Substitutions in a minibinder against an EthD domain-containing protein

Target, from Hypocreomycetidae: MKLPTVACLAKAGVKMLLFARRRQDLSPAEFRDYYENHHMPLLRNLSGKVFPCSHERSYVVRDGPDFLAKVVLGEQADFEYDSMAILTWKDQRHFEATFALYGNEDVGKAIREDEAKFTEWGKAVIVA

Starting binder, 64 residues: DLEDEFKDLSIIVIFEGPNGDYTVLLIFRKGDIYIVKVFTGLSKEEAEKIAERAKKLAKEAKKR

Structure prediction before any mutation:
Amino acid sequence: MKLPTVACLAKAGVKMLLFARRRQDLSPAEFRDYYENHHMPLLRNLSGKVFPCSHERSYVVRDGPDFLAKVVLGEQADFEYDSMAILTWKDQRHFEATFALYGNEDVGKAIREDEAKFTEWGKAVIVA
Amino acid sequence: DLEDEFKDLSIIVIFEGPNGDYTVLLIFRKGDIYIVKVFTGLSKEEAEKIAERAKKLAKEAKKR
Repeated sequence: MKLPTVACLAKAGVKMLLFARRRQDLSPAEFRDYYENHHMPLLRNLSGKVFPCSHERSYVVRDGPDFLAKVVLGEQADFEYDSMAILTWKDQRHFEATFALYGNEDVGKAIREDEAKFTEWGKAVIVA
Repeated sequence: DLEDEFKDLSIIVIFEGPNGDYTVLLIFRKGDIYIVKVFTGLSKEEAEKIAERAKKLAKEAKKR
């Protein structure tokens, strides 16, 4: 088999938005660094062939000593998360295979333990 | 009417990606339904312009 996600050819796939709140003892920069440089490599290795076609992360703009969100419309309470990721799978079967793997006791435990190192919580929304 | 759509805009979020590009998320709330519009691959300037334009449209729609 070539590369794990070399041929994600579906024109319309399954999409999921994943919001995460950083551990409050971490700065936004520390959260981003762990997510990009430690969590994502682990997740790719554990996922293997069923890794999503894309896993695109974006980070809420925050600055200042209190790391307040840059609010254009809304209130600070609307910005309790620190990141949004857009995940795309080829089709429903690919999506289900990923979550079947993550439901494995050892794989699931490894993912949850690593998430606990940098996130306070995560919430997923399936996009129809 | 496009302006009526913006009456429901409640939250605008600006995100920065790991490669320095920007994403703007518009969250519309209509009762129990959330509609999310995402604009990706933006420069900082483009993200700011989209966010300010959306805010202005929401303000105008809510006056009517």

The target's site includes strand residues Leu17, Phe19, Glu56 to Tyr59, Met84 and Ile86, loop residues Val60, Val61, Lys70 to Leu73, Phe79 and Tyr81, and helical Arg32, Glu36 and Asp78. The binder's first strand runs along it, making backbone hydrogen bonds to target Tyr59, Val61 and Leu73.

All structures and binding changes here are predictions, not measurements. Each mutant carries one binder substitution and is compared with the best design so far.

Mutant 1. Q: Glu16, in the first strand, hydrogen-bonds backbone to backbone with target Tyr59. Is Glu16Asp predicted to make the binder less effective? A: Yes, far less. No reliable complex emerges. Aspartate keeps the charge but is shorter and less suited to strands, which may unsettle the pairing.

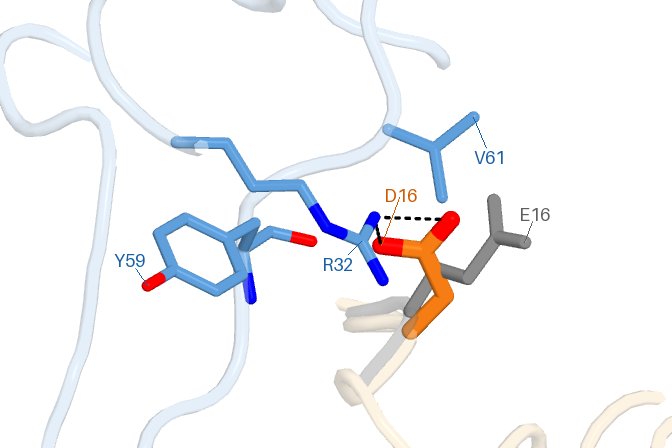
Glu16Asp near target Arg32, Tyr59 and Val61, with the old side chain gray, the new one orange and target residues blue. Dashes in these pictures mark polar contacts in a single prediction; the discussion ignores those that don't recur across predictions.

Mutant 2. Q: Lys55, in the second helix, rests against target Val72 and hydrogen-bonds to its backbone. Does Lys55Phe weaken predicted binding? A: Yes, greatly, leaving the binder's placement uncertain. A rigid, nonpolar ring probably fits poorly beside this loop's backbone.

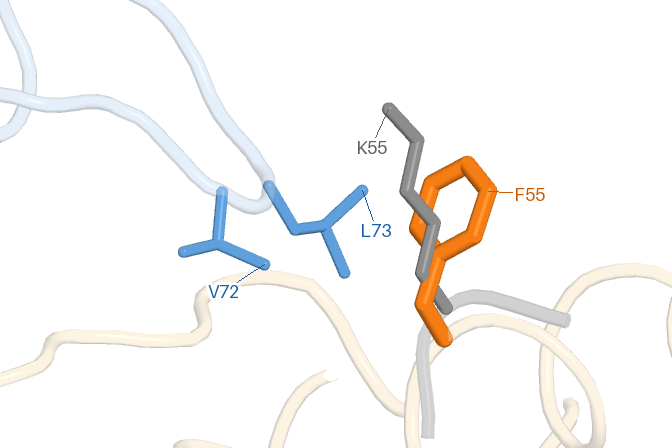
Lys55Phe near target Val72 and Leu73.

Mutant 3. Q: Ala51, in the same helix, also touches target Val72. What is the expected binding outcome of Ala51Val? A: Probably much diminished binding. No dependable arrangement is found, suggesting little room for a branched side chain.

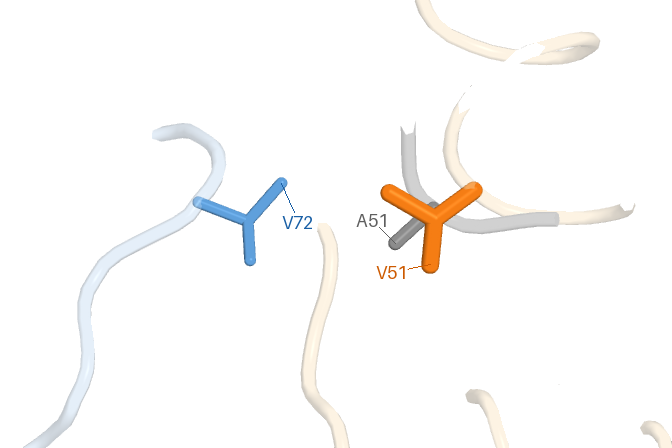
Ala51Val beside target Val72.

Mutant 4. Q: Phe15, in the first strand, lies against target Ser58, Tyr59, Val60, Tyr81 and Met84. Would Phe15Gln be a predicted upgrade? A: Yes, an upgrade, and it is carried forward. Glutamine still touches target residues 58 to 60 and hydrogen-bonds to Ser58 and Tyr81, whose hydroxyls likely favor an amide over a ring. Binder Ile12 gains a backbone bond to target Val72. The gain comes despite binder Ile14 losing its backbone bond to target Val61, and binder Val13 and Leu25 leaving target Tyr81 and Phe19, respectively.

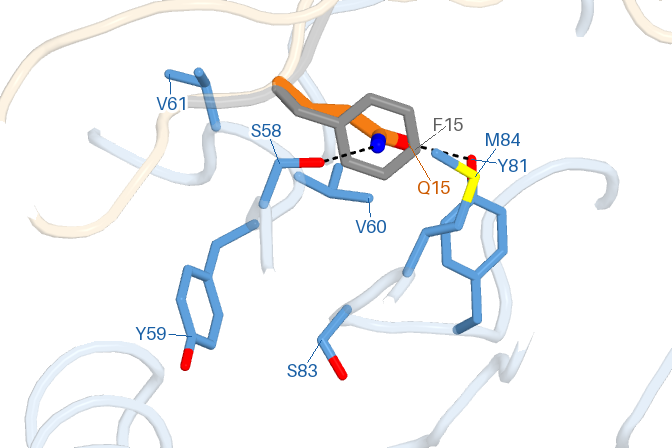
Phe15Gln among target Ser58, Tyr59, Val60, Tyr81 and Met84.

Mutant 5. Q: Val38, in the third strand, contacts target Ile86. Is Val38Arg expected to make the binder less effective? A: Yes, far less, with no trustworthy fit. A long, charged side chain probably suits this hydrophobic patch badly.

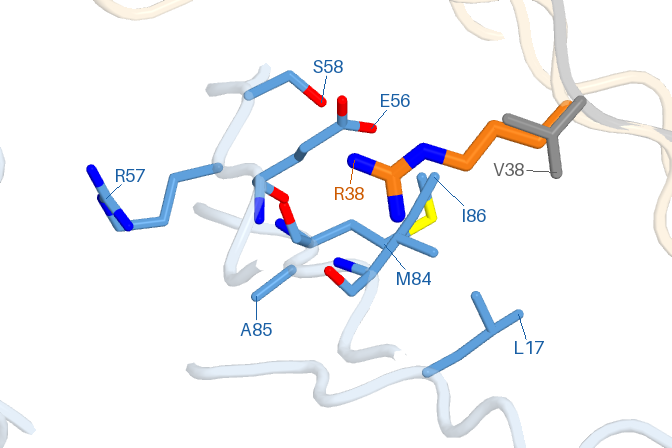
Val38Arg, overlaid on the earlier complex, near target Leu17, Met84 and Ile86.

Mutant 6. Q: Ala51 sits against target Val72. Does Ala51Lys weaken modelled binding? A: Yes, severely, and the complex cannot be placed reliably. Valine and lysine differ chemically but both exceed alanine in size, so crowding is the likely explanation.

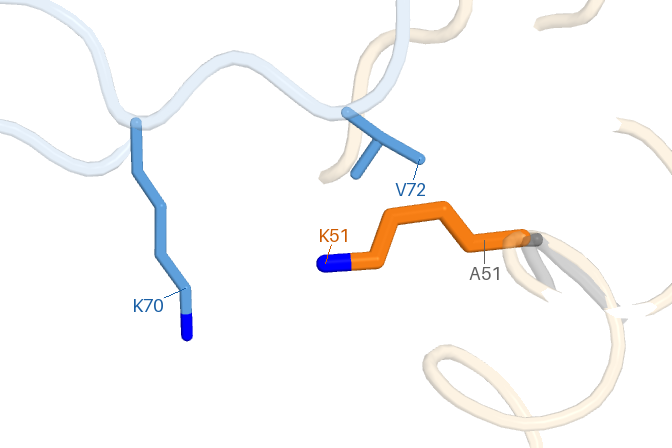
Ala51Lys, overlaid on the earlier complex, near target Lys70 and Val72.

Mutant 7. Q: Gln15 hydrogen-bonds to target Ser58 and Tyr81. What is the expected outcome of Gln15Glu? A: Probably diminished binding. Both bonds and the packing remain, but binder Ile12 loses its backbone bond to target Val72. Tucking a charge into this spot may cost more than burying a neutral amide.

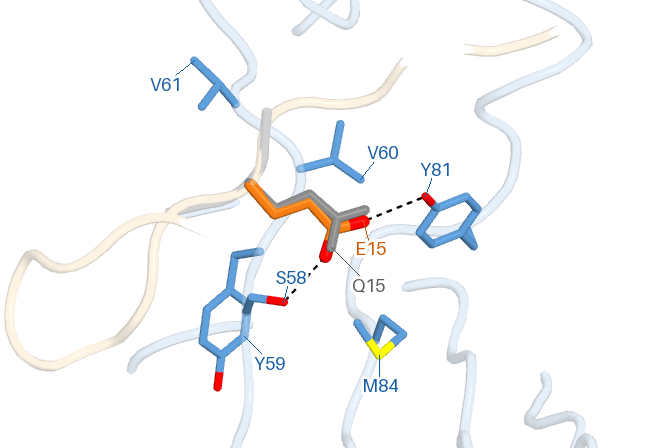
Gln15Glu among target Ser58, Tyr59, Val60 and Tyr81.

Mutant 8. Q: Thr23, in the second strand, only grazes target Ser58 and Met84. Suppose Thr23Gln were swapped in: would predictions call that an upgrade? A: No, a large downgrade, without a convincing complex. Such faint contacts hardly explain this, though glutamine may need more space than is available.

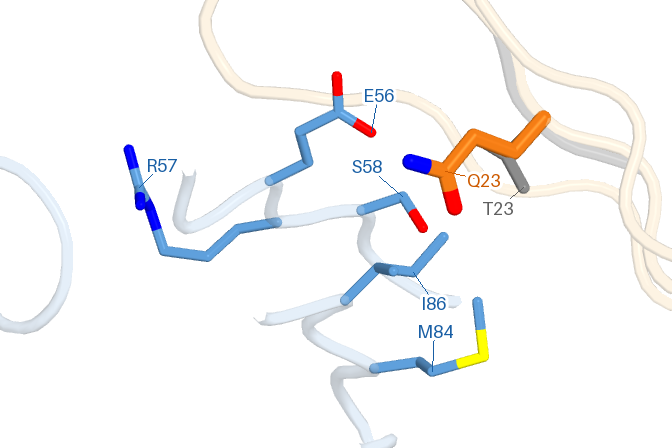
Thr23Gln, overlaid on the earlier complex, near target Ser58 and Met84.

Mutant 9. Q: Ile12, in the first strand, nestles against target Val72 and Leu73 and makes backbone bonds to both. Is Ile12His predicted to make the binder less effective? A: Yes, far less. Its position on the target becomes uncertain. A flat, polar ring probably cannot replace a branched, strand-favoring side chain here.

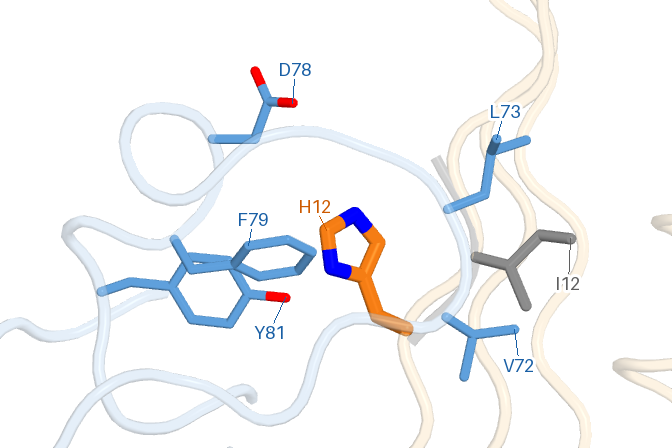
Ile12His, overlaid on the earlier complex, near target Val72 and Leu73.

Mutant 10. Q: Glu16 pairs through its backbone with target Tyr59. Does Glu16Gln weaken predicted binding? A: Yes, it does. That pairing survives, but binder Ile12 loses its backbone bond to target Val72. With target Arg32 nearby, negative charge may matter alongside length.

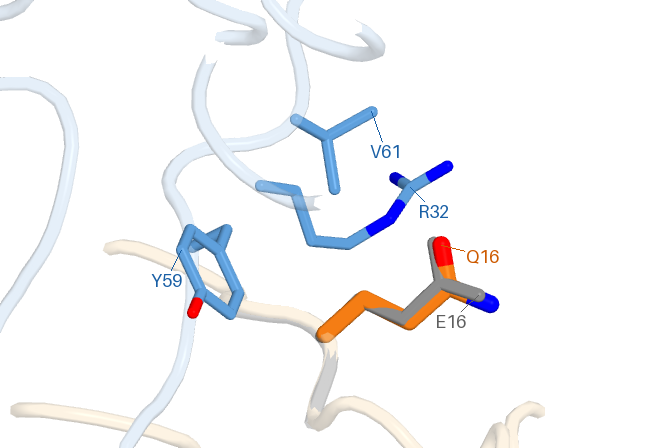
Glu16Gln near target Arg32, Tyr59 and Val61.

Mutant 11. Q: Ile11, in the first strand, touches target Asp78 and Phe79. What is the expected outcome of Ile11Val? A: Probably unchanged binding. Valine keeps both contacts, so the extra carbon seems dispensable. With no clear gain, Ile11 stays.

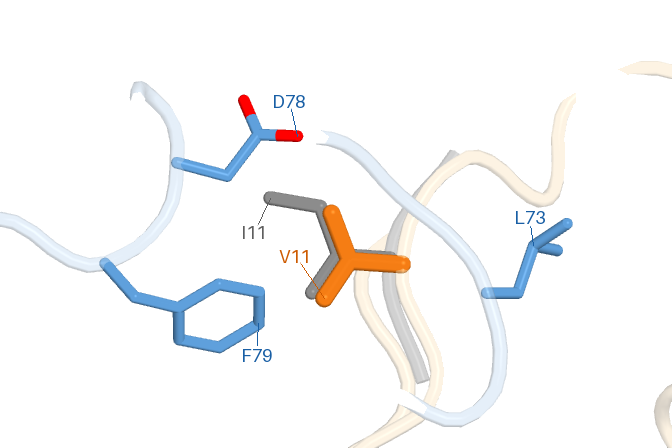
Ile11Val near target Asp78 and Phe79.

Mutant 12. Q: Val36, in the third strand, contacts target Leu17. Would swapping in Val36Tyr be a predicted upgrade? A: Yes, an upgrade, and it joins Gln15 in the best design so far. Tyrosine keeps the contact with target Leu17 and also reaches Phe19, probably covering more hydrophobic surface.

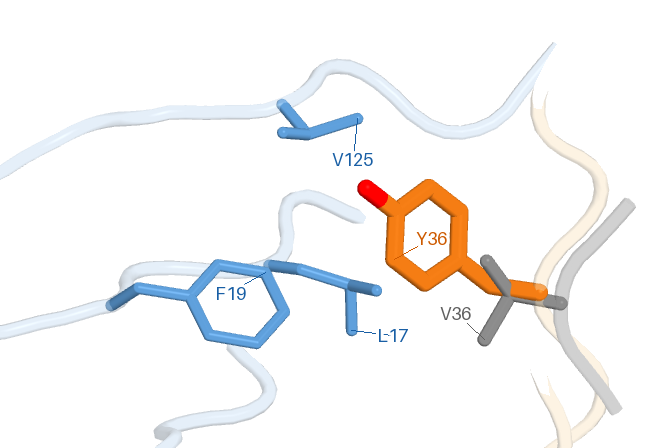
Val36Tyr near target Leu17 and Phe19.

Mutant 13. Q: With Tyr36 present, Gln15 still bonds to target Ser58 and Tyr81. Is Gln15Glu expected to make this binder less effective? A: Yes, far less. Glutamate keeps those bonds and adds contact with target Met84, while binder Gly17 loses a backbone hydrogen bond to target Arg32. Again, burying the charge may outweigh the preserved contacts.

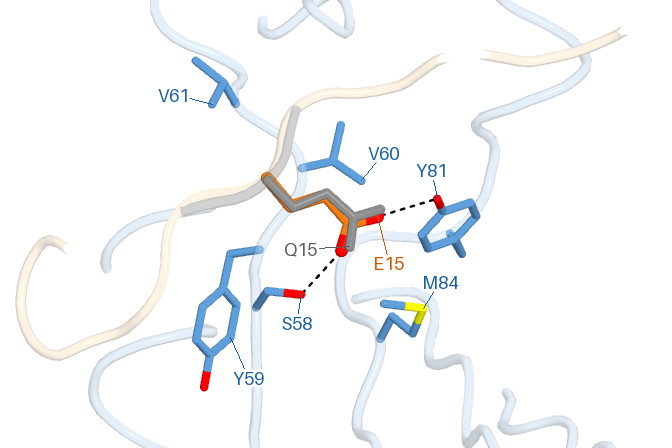
Gln15Glu among target Ser58, Tyr59, Val60, Tyr81 and Met84.

Mutant 14. Q: Lys55 hydrogen-bonds to the backbone of target Val72. Does Lys55Arg weaken computed binding? A: No, binding looks unaffected, and Lys55 is retained. Arginine only brushes target Val72, so the bond itself seems unnecessary. Compared with phenylalanine, a flexible, positively charged side chain appears easier to accommodate.

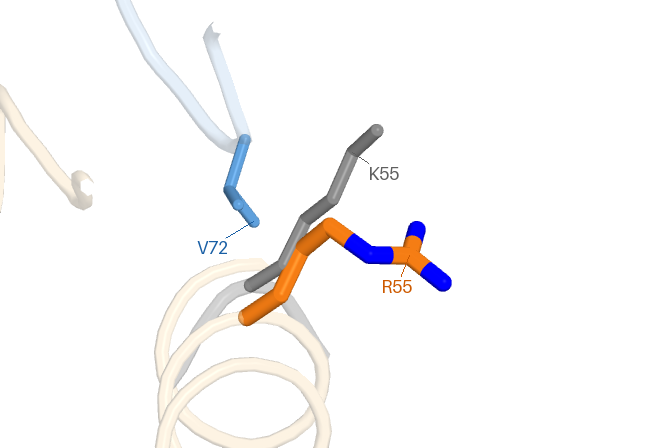
Lys55Arg beside target Val72.

Mutant 15. Q: Glu16 now forms a salt bridge with target Arg32 and touches Val61, besides pairing with Tyr59. What is the expected outcome of Glu16Tyr? A: Probably much diminished binding. Only the backbone pairing remains, and binder Gly17 also loses its bond to target Arg32. Together with aspartate and glutamine, this suggests the position needs both glutamate's charge and its reach.

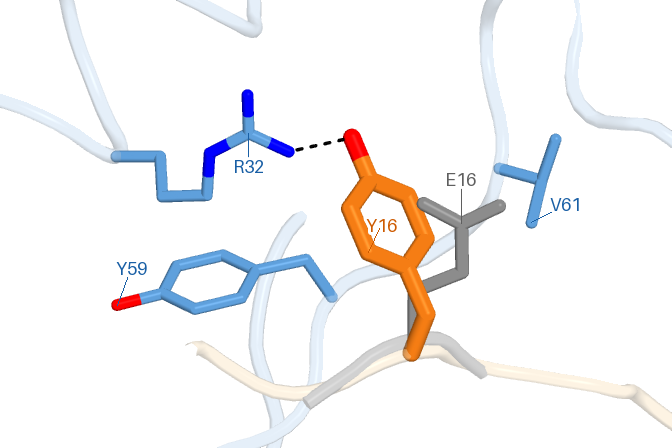
Glu16Tyr near target Arg32, Tyr59 and Val61.

Mutant 16. Q: Gly17, ending the first strand, hydrogen-bonds through its backbone to target Arg32. Would Gly17Tyr be a predicted upgrade? A: No, a large downgrade. Tyrosine trades that bond for packing against target Glu56, Arg57 and Ser58. Binder Ile14, Pro18 and Glu48 gain contacts with target Val61, Tyr59 and Lys70, respectively, while binder Val38 leaves target Ile86. The ring probably shifts the binder into a poorer fit despite the added contacts.

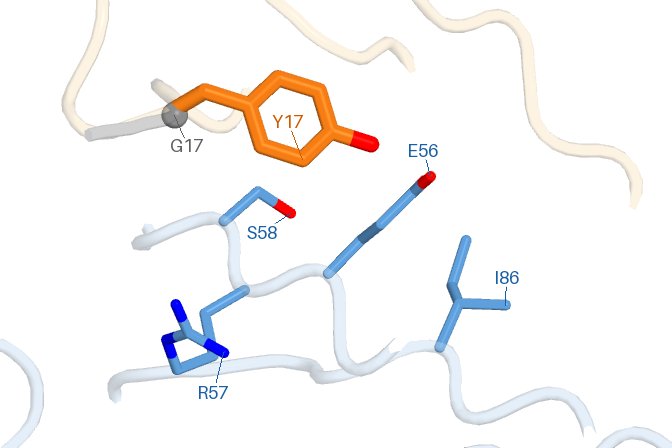
Gly17Tyr near target Glu56, Arg57, Ser58 and Ile86.

Mutant 17. Q: Val38 now touches target Met84 and Ile86. Is Val38Leu predicted to make the binder less effective? A: Yes, less effective. Leucine keeps both contacts, but binder Gly17 loses its bond to target Arg32. As with arginine, extra length may be hard to fit here.

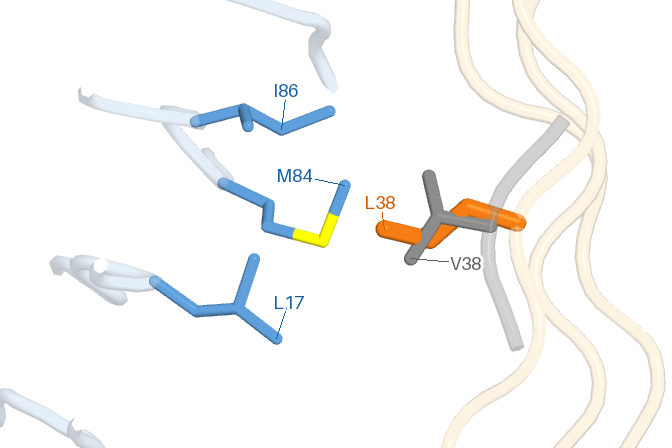
Val38Leu near target Leu17, Met84 and Ile86.

Mutant 18. Q: Ile12 packs against and bonds with target Val72 and Leu73. Does Ile12Phe weaken predicted binding? A: Yes, greatly, and no reliable complex is found. Since histidine fared similarly, hydrophobicity alone seems insufficient, and isoleucine's shape probably matters.

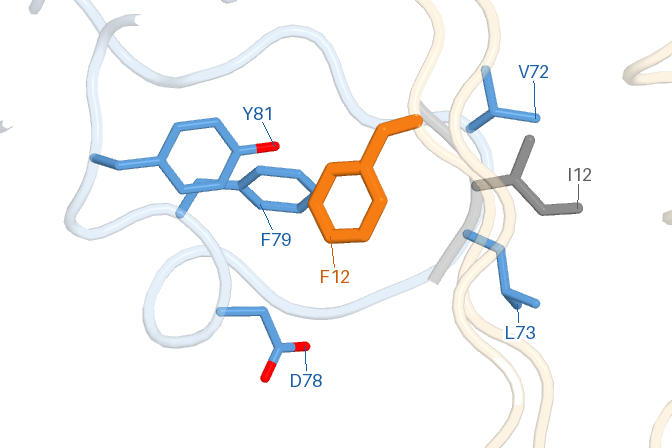
Ile12Phe, overlaid on the earlier complex, near target Val72 and Leu73.

The best design overall carries Phe15Gln and Val36Tyr. It is predicted to bind far better than the starting binder, and its interface is modelled with confidence.

Final binder: DLEDEFKDLSIIVIQEGPNGDYTVLLIFRKGDIYIYKVFTGLSKEEAEKIAERAKKLAKEAKKR

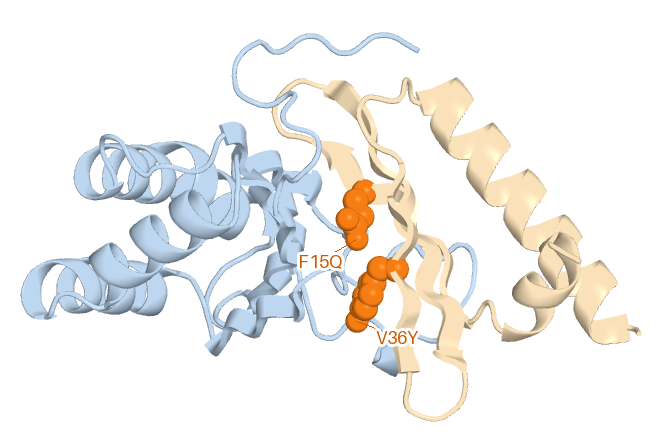
The final complex, with the target pale blue, the binder pale orange and the side chains that differ from the start as orange spheres.

What does this target want from a binder? The predictions favor a first strand anchored by backbone bonds at positions 12 and 16. They favor isoleucine at 12 against target Val72 and Leu73, neutral glutamine at 15 for target Ser58 and Tyr81, and glutamate at 16 followed by glycine at 17 for target Arg32. In the third strand, they favor tyrosine at 36 over target Leu17 and Phe19, and compact valine at 38 against target Met84 and Ile86. Alanine suits 51, beside target Val72. Position 11 accepts isoleucine or valine, and 55 accepts lysine or arginine.

The predictions argue against rings at binder positions 12, 16, 17 and 55, a negative charge at 15, shortening or neutralizing Glu16, and larger side chains at 23, 38 and 51.